# Substitutions in a nanobody against a DUF4258 protein

The target was a DUF4258 domain-containing protein from Pseudomonadota.

Target sequence: MDHILSDHARKRILKRKIGTEWIEITLAHPARTENDDVDPTLAHTLRPIPEKGFQILPVIYNETADPVTVVTAYFDDEVSDR

Starting nanobody, numbered sequentially along the chain: QVQLQESGGGLVQAGESLRLSCAASGGTFIFDMMGWFRQAPGKEREFVASINASGSSTYAMDFVKGRFTISRDNSKNTLYLQMNSLKPEDTAVYYCAAVHIRRSGGDYYGDTYWGQGTQVTVSS

Here is the predicted structure of the unmutated complex.
């Protein structure tokens, strides 16, 4: 999927140490795509990331933009010792 | 009780082909992603290839691109790995894995299931 990252998304992704290659793979090869529950312009693409113990990486993007614009991505915070 | 059962491993010569199968049973849902992993002696388990629920999107690691093809048949609930042009470096135990994505309270998490593995040995 052709896409751009907003400045805000780039800063968040760097701070969270999410590799851009994982974002690209998630957008190109999603396991699932869902609409946002609240904002109808947003979509969620989801991919389990093998290198992160199959943690799910949601990549949230504005699907009404051309090209689509990634708003954020993050691994869900579970503050559990594992 | 979800169960994954690999089959199709064996001993082959370099340059030959094998087809691995992984039959899934005990669940009532289609997995959001299935994949193959492998583990050679003394090495960590490594990702090989993945496929989405419908089979329409696949991804494979560079070291196997052009040689290995992942596919699935949802009518049989079975995952495949066609391995062509095998090399001794492909020798490993191959594992099938499947992930079911659940959403709870706005959060996503994955239930991951593994098979017991099937040995592939490629002699030179």
């Amino acid at each position: 999927m052709d896409h751009i990252l907003s400045d805000h998304a780039r800063k968040r992704i760097l701070k969270r140490k999410i590799g851009t290659e994982w974002i690209e793979i998630t957008l190109a090869h999603p396991a699932r795509t869902e609409n946002d529950d609240v904002d109808p312009t947003l979509a969620h693409t989801l991919r389990p990331i093998p290198e992160k113990g199959f943690q799910i990486l949601p990549v949230i993007y504005n699907e009404t933009a051309d090209p689509v614009t990634v708003v954020t991505a993050y691994f869900d915070d579970e503050v559990s010792d594992r | 009780q979800v169960q994954l059962q690999e089959s199709g491993g064996g001993l082959v010569q370099a340059g030959e082909s094998l087809r691995l199968s992984c039959a899934a049973s005990g669940g009532t849902f289609i997995f959001d992603m299935m994949g193959w992993f492998r583990q050679a002696p003394g090495k960590e388990r490594e990702f090989v290839a993945s496929i989405n629920a419908s089979g329409s999107s696949t991804y494979a690691m560079d070291f196997v691109k052009g040689r290995f093809t992942i596919s699935r048949d949802n009518s049989k609930n079975t995952l495949y790995l066609q391995m062509n042009s095998l090399k001794p470096e492909d020798t490993a135990v191959y594992y099938c894995a499947a992930v079911h994505i659940r959403r709870s309270g706005g959060d996503y998490y994955g239930d991951t299931y593994w098979g017991q593995g099937t040995q592939v040995t490629v002699s030179s």

Every structure here was computed, and every effect on binding was judged from the predicted interface rather than measured.

## 1. T112R

T112R was expected to improve binding over the starting design. In the binder's CDR3, threonine had simply rested against target F54. Arginine kept that contact and reached further, forming a salt bridge with target D81, a hydrogen bond to the G53 backbone and packing with V79, while its main chain paired with target S80 and R82. A long, positive side chain apparently suited the target's acidic tail. This mutant became the parent.

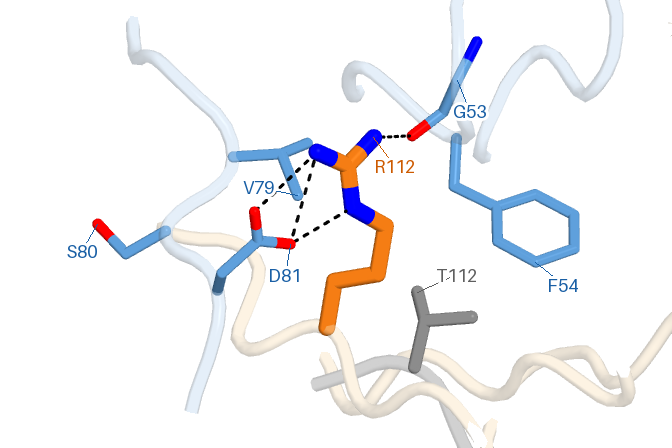
T112R near target G53, F54, S80 and D81, with the old side chain in gray, the new one in orange and target residues in blue. Here and below, any dashes link polar atoms that lie close in one sampled model; a bond that most other predictions lack is treated as absent in the text.

## 2. Y108E

Applied to the parent, Y108E disfavored predicted binding. The CDR3 tyrosine had hydrogen-bonded to target E34 and H44 and lain against L46 and P58, all on strands. Glutamate gave this up and only grazed target D76. A carboxylate was probably a poor match for a hydrophobic patch bordered by acids, and the tyrosine stayed.

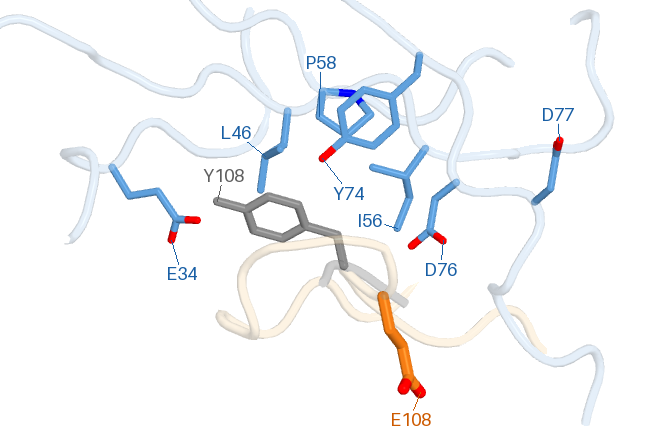
Y108E with target E34, L46, P58 and D76.

## 3. H100Q/D107K

H100Q/D107K in CDR3 gave what was likely, by prediction, a better binder than the parent. Position 100 only brushed target R32, before and after. Binder D107 had sat near the like-charged target D76, whereas lysine lightly touched D76 and E78. Relief of repulsion was a plausible explanation, though neither substitution was tested alone. Both were carried forward.

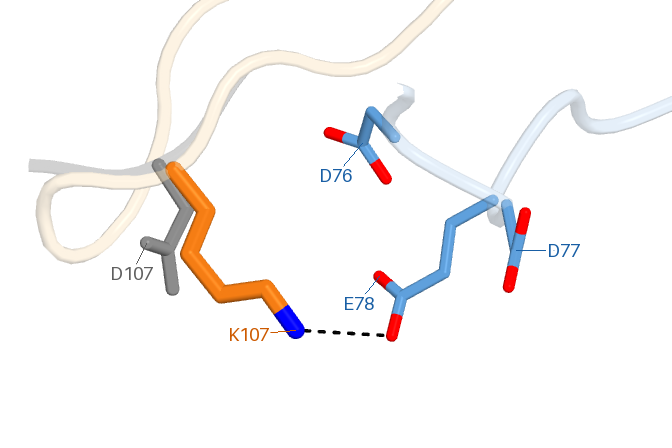
D107K beside target D76, D77 and E78.

## 4. Y113D

The Y113D mutant, built from the new parent, was modelled as neither stronger nor weaker. Aspartate kept the CDR3 tyrosine's packing against target R82 and added a salt bridge, but binder D111 lost its own bridge to that arginine. The ion pair seemed merely to have changed hands, and the substitution was not kept.

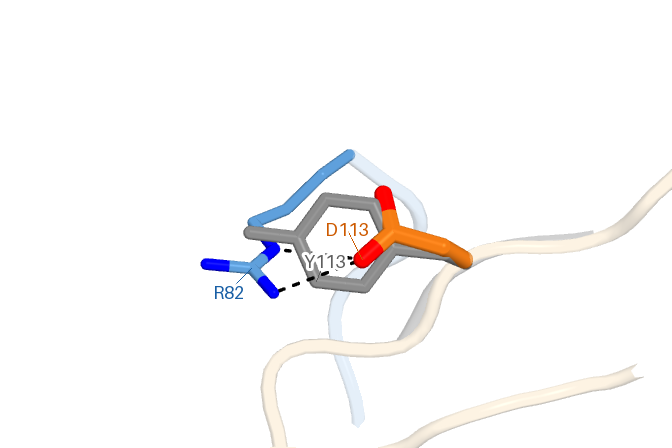
Y113D next to target R82.

## 5. G35N

G35N was expected to leave binding as it was. Glycine in CDR1 had scarcely reached target F54, and asparagine packed against it. Binder S50 gained a hydrogen bond to target R47, while binder Y59 lost one to target E51. Gains and losses may have cancelled, and the parent stood.

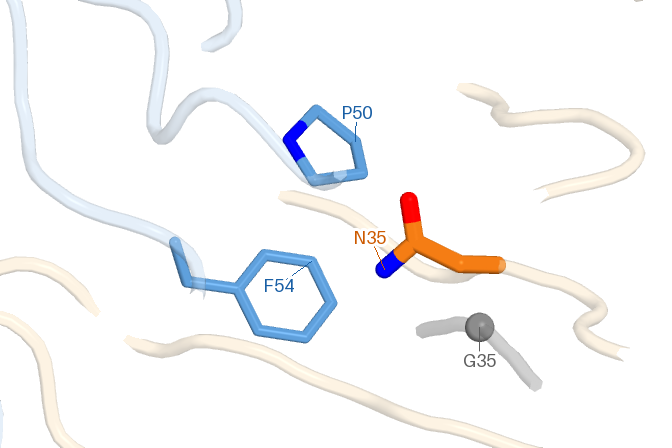
G35N with target P50 and F54.

## 6. S57I

On the parent, S57I was neutral for predicted binding. The CDR2 serine had only skimmed target H29, and isoleucine found no stable partner. Neighboring binder residues S56 and T58 picked up target H29 and R47, respectively, but the bond from binder Y59 to target E51 disappeared. Isoleucine was not adopted.

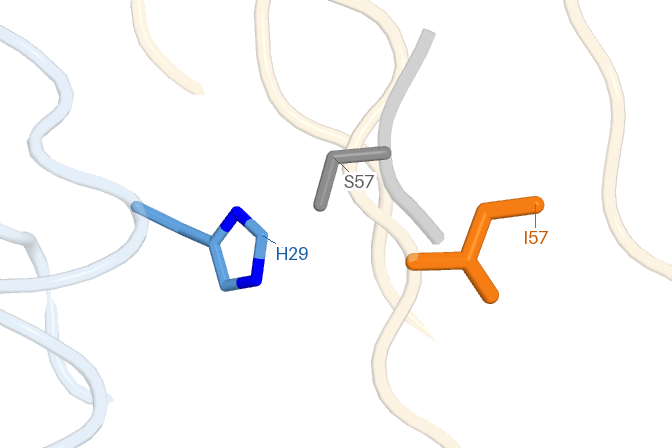
S57I near target H29.

## 7. M33A/D111L

With M33A/D111L, the nanobody was predicted to be a poorer binder than the parent. In CDR1, alanine still touched target P48 and F54 but lacked methionine's reach to R47. In CDR3, leucine forfeited the aspartate's salt bridge to target R82, and adjacent binder G110 lost its backbone bond to target S80. A looser hold on the tail could have been responsible, but this mutant alone could not separate the substitutions. Both were dropped.

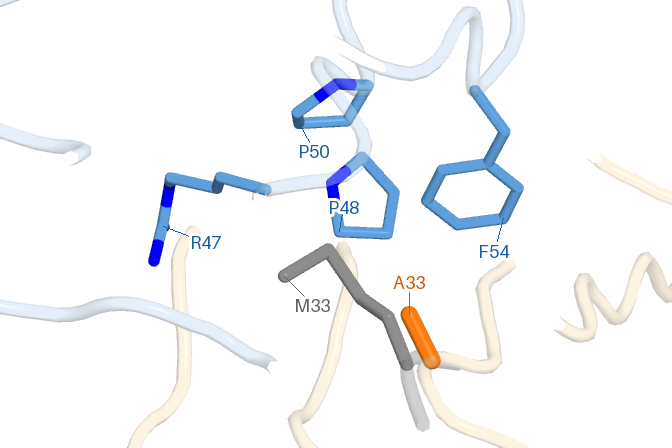
M33A with target R47, P48, P50 and F54.

## 8. I101L

The I101L mutant, made from the parent, was computed to be the weaker binder. The CDR3 isoleucine had nestled among target R32, L46, P48 and I56. Leucine gained a backbone hydrogen bond with R32 but no longer reached L46, and binder Y108 lost its backbone bond with target D76. Since the side chains are isomers, the site appeared sensitive to shape as well as hydrophobicity. Isoleucine stayed.

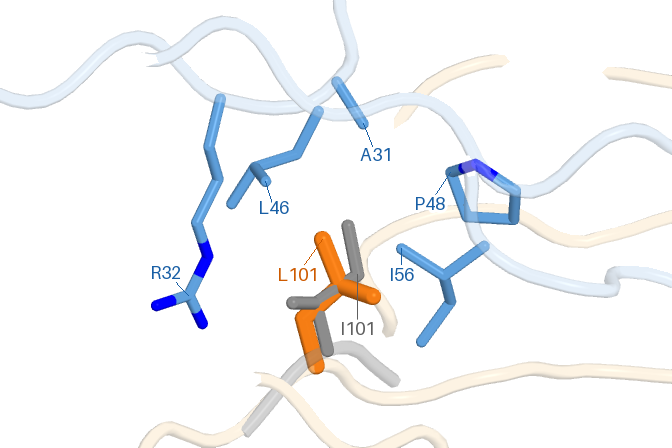
I101L among target R32, L46, P48 and I56.

## 9. A97S

A97S was expected to make no real difference to binding. Alanine, at the base of CDR3, had packed against target F54, and the more polar serine barely met the ring. Nothing else changed, which suggested that this contact contributed little. The parent was retained.

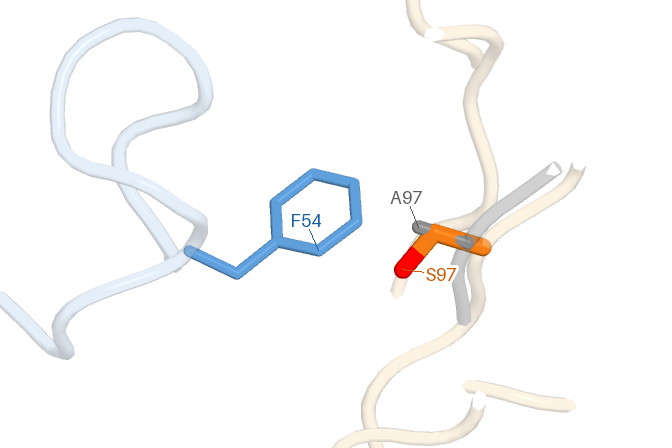
A97S beside target F54.

## 10. V99A

Introduced into the parent, V99A worked against predicted binding. Both side chains touched target P48 and F54 from CDR3, and a backbone bond with target D76 merely moved from binder Y108 to Y109. The contacts did not explain the loss, though alanine may have filled the hydrophobic space less completely. Valine was kept.

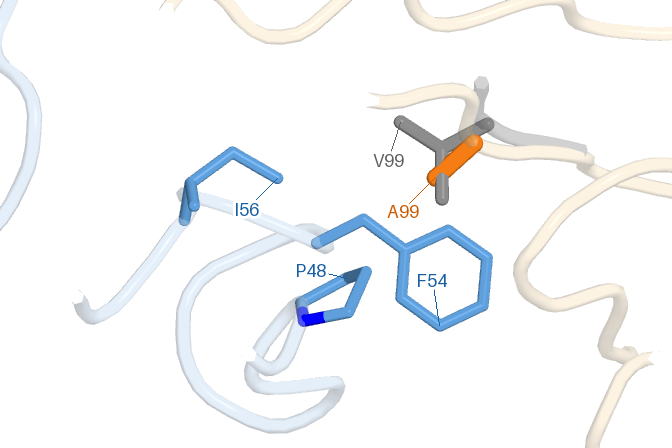
V99A with target P48, F54 and I56.

## 11. S57T

S57T left the binder likely on par with the parent in the prediction. Threonine turned serine's glancing touch on target H29 into proper packing, with no change elsewhere. An extra methyl group apparently buried too little surface to matter, and it was not carried forward.

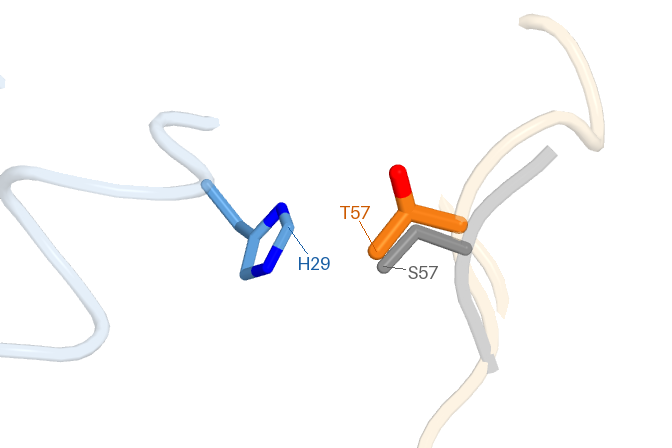
S57T next to target H29.

## 12. Y108V

The Y108V mutant was built from the parent, and its modelled binding was neither stronger nor weaker. Valine lost tyrosine's hydrogen bonds to target E34 and H44, but held on to L46 and P58 and added I56. Binder R103 took over a hydrogen bond to target H44, at the price of its salt bridge with target D37. Preserved packing and this rearrangement may have compensated. The parent kept tyrosine.

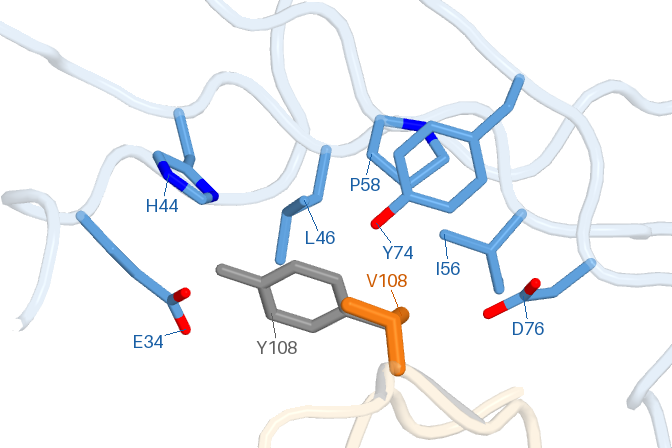
Y108V with target E34, H44, L46, I56 and P58.

## 13. G110N/Y113V

G110N/Y113V was expected to weaken binding greatly. In CDR3, asparagine kept glycine's backbone bond to target S80 and added contacts with F54, I56, E78 and V79, while valine still lay against target R82. The loss of the bond from binder Y59 to target E51 hardly explained the drop, as neutral mutants had lost it too. The loop may have needed glycine's conformational freedom, but neither substitution was isolated, and both were discarded.

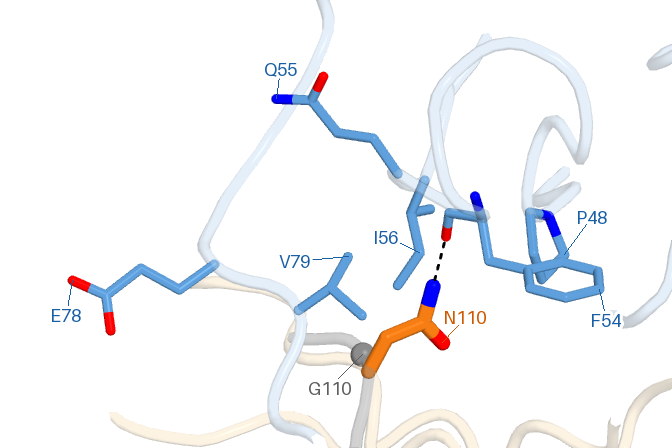
G110N among target F54, I56, E78 and V79.

## 14. I101E

Applied to the parent, I101E strongly disfavored predicted binding. Glutamate formed a salt bridge with target R32 and still touched I56, but lost isoleucine's packing against L46 and P48. The ion pair probably could not repay the cost of putting a charge on this nonpolar surface. As with leucine, the decline accompanied a loss of contact with target L46, and isoleucine remained.

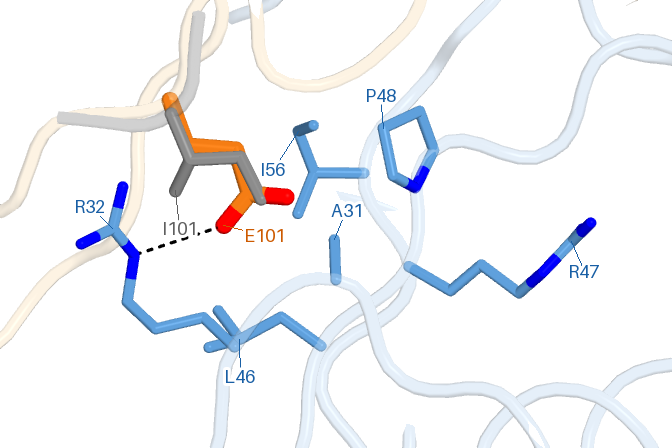
I101E with target R32, L46, P48 and I56.

## 15. K107R

K107R gave a binder predicted to be about level with the parent. Lysine had only brushed target D76 and E78, and arginine made no lasting contact. This fitted the idea that charge mattered more here than any specific pairing. Lysine stayed.

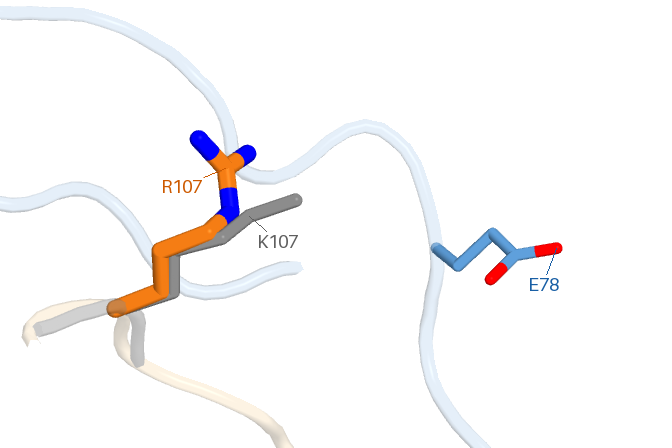
K107R near target E78.

## 16. Y108F

Built from the parent, the Y108F mutant was the weaker binder in the model. Phenylalanine packed against target E34 and L46, but lost the hydrogen bonds to E34 and H44, the backbone bond with D76 and the contact with P58. Valine had been tolerated without a hydroxyl, perhaps because it kept target P58 covered while binder R103 bonded to target H44. No such compensation appeared here, and tyrosine was retained.

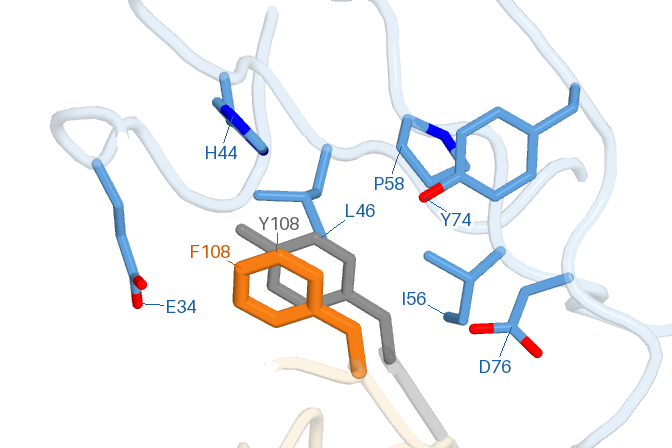
Y108F with target E34, H44, L46, P58 and D76.

## 17. R112V

R112V was expected to weaken binding. Valine touched only target F54, much as the original threonine had. Gone were arginine's salt bridge with target D81, its bond to G53, its packing with V79 and its backbone pairing with S80 and R82. Short, branched side chains seemed unable to secure the tail, so arginine stayed.

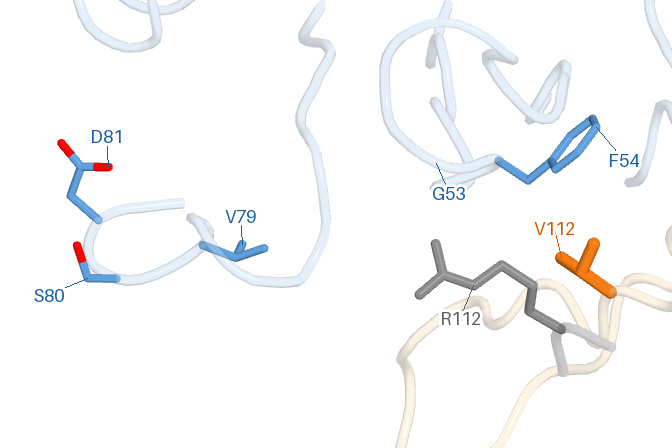
R112V beside target G53, F54, V79, S80 and D81.

## 18. S57W

Placed on the parent, S57W favored predicted binding. Where serine had hardly reached target H29, tryptophan hydrogen-bonded to it and packed across H29, the helix residue I25 and the strand residue R47. Binder M33 lost contact with target R47, and binder Y108 lost its backbone bond with target D76. The broad indole probably spanned a surface that isoleucine and threonine could not. This mutant became the parent.

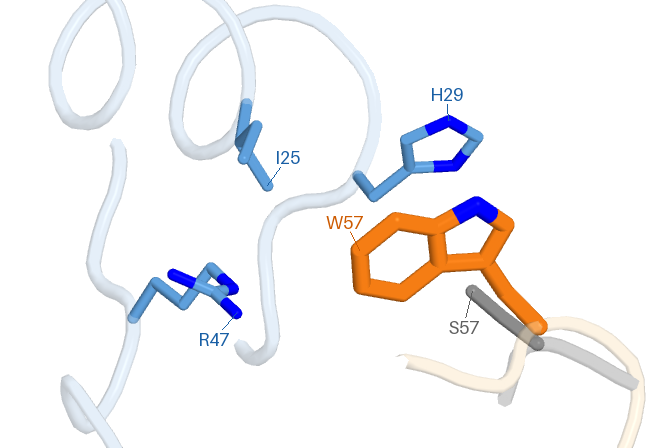
S57W with target I25, H29 and R47.

## 19. M33A

M33A alone was predicted to bind about as well as the new parent. Alanine preserved the contacts with target P48 and F54. Binder S50 gained packing against F54 as binder R112 lost it, and binder Y108 lost its bond to target E34. The result pointed toward D111L as the liability in M33A/D111L, though only tentatively, since binder W57 now covered target R47 in methionine's place. Methionine was kept.

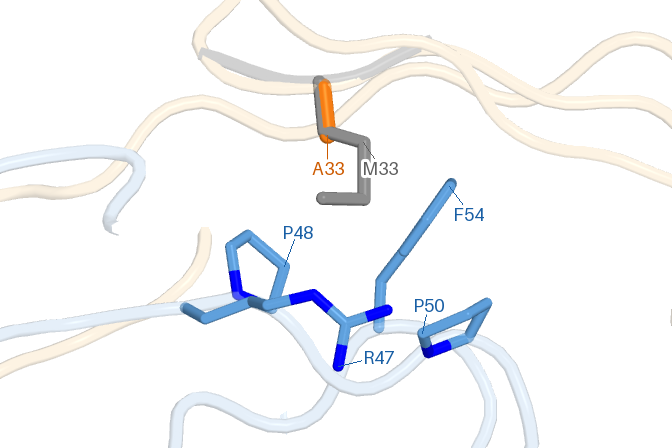
M33A near target R47, P48, P50 and F54.

## The final design and what the target favored

The best design was mutant 18, carrying S57W/H100Q/D107K/T112R. It was predicted to bind far better than the starting nanobody, with a confidently modelled interface.

Final sequence: QVQLQESGGGLVQAGESLRLSCAASGGTFIFDMMGWFRQAPGKEREFVASINASGSWTYAMDFVKGRFTISRDNSKNTLYLQMNSLKPEDTAVYYCAAVQIRRSGGKYYGDRYWGQGTQVTVSS

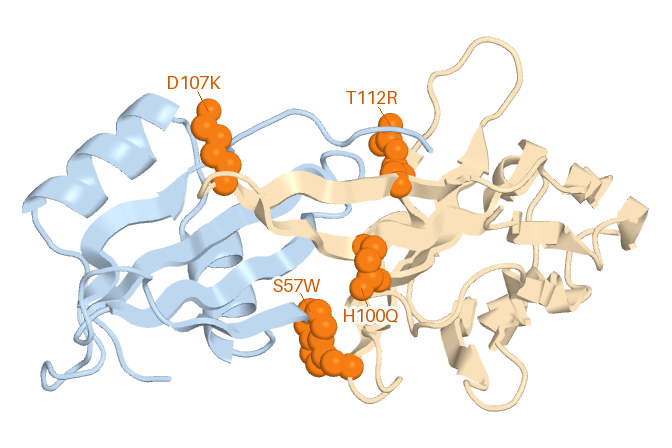
The whole final complex, with the target in pale blue, the binder in pale orange and the side chains that differ from the start as orange spheres.

The predictions favored a close hydrophobic fit between CDR3 and target L46, P48, F54, I56 and P58. On the binder, that meant valine at 99, isoleucine at 101 and a residue at 108 that reached target P58, either tyrosine with its hydrogen bonds or valine with help from binder R103. Around this core, they favored arginine at binder 112 to hold the target's tail, and tryptophan at binder 57 to span target I25, H29 and R47. Lysine or arginine at binder 107, tested only alongside Q100, appeared to suit the acidic target loop, and an acidic partner for target R82 seemed worth keeping.

The predictions disfavored glutamate at binder 101 or 108, alanine at 99, valine at 112 and the G110N/Y113V pair, and even the conservative I101L and Y108F carried a cost. Binder positions 33, 35 and 97 tolerated the single substitutions tried. New contacts alone were a poor guide, and the predicted gains came from changes at the edges that left the hydrophobic core largely intact.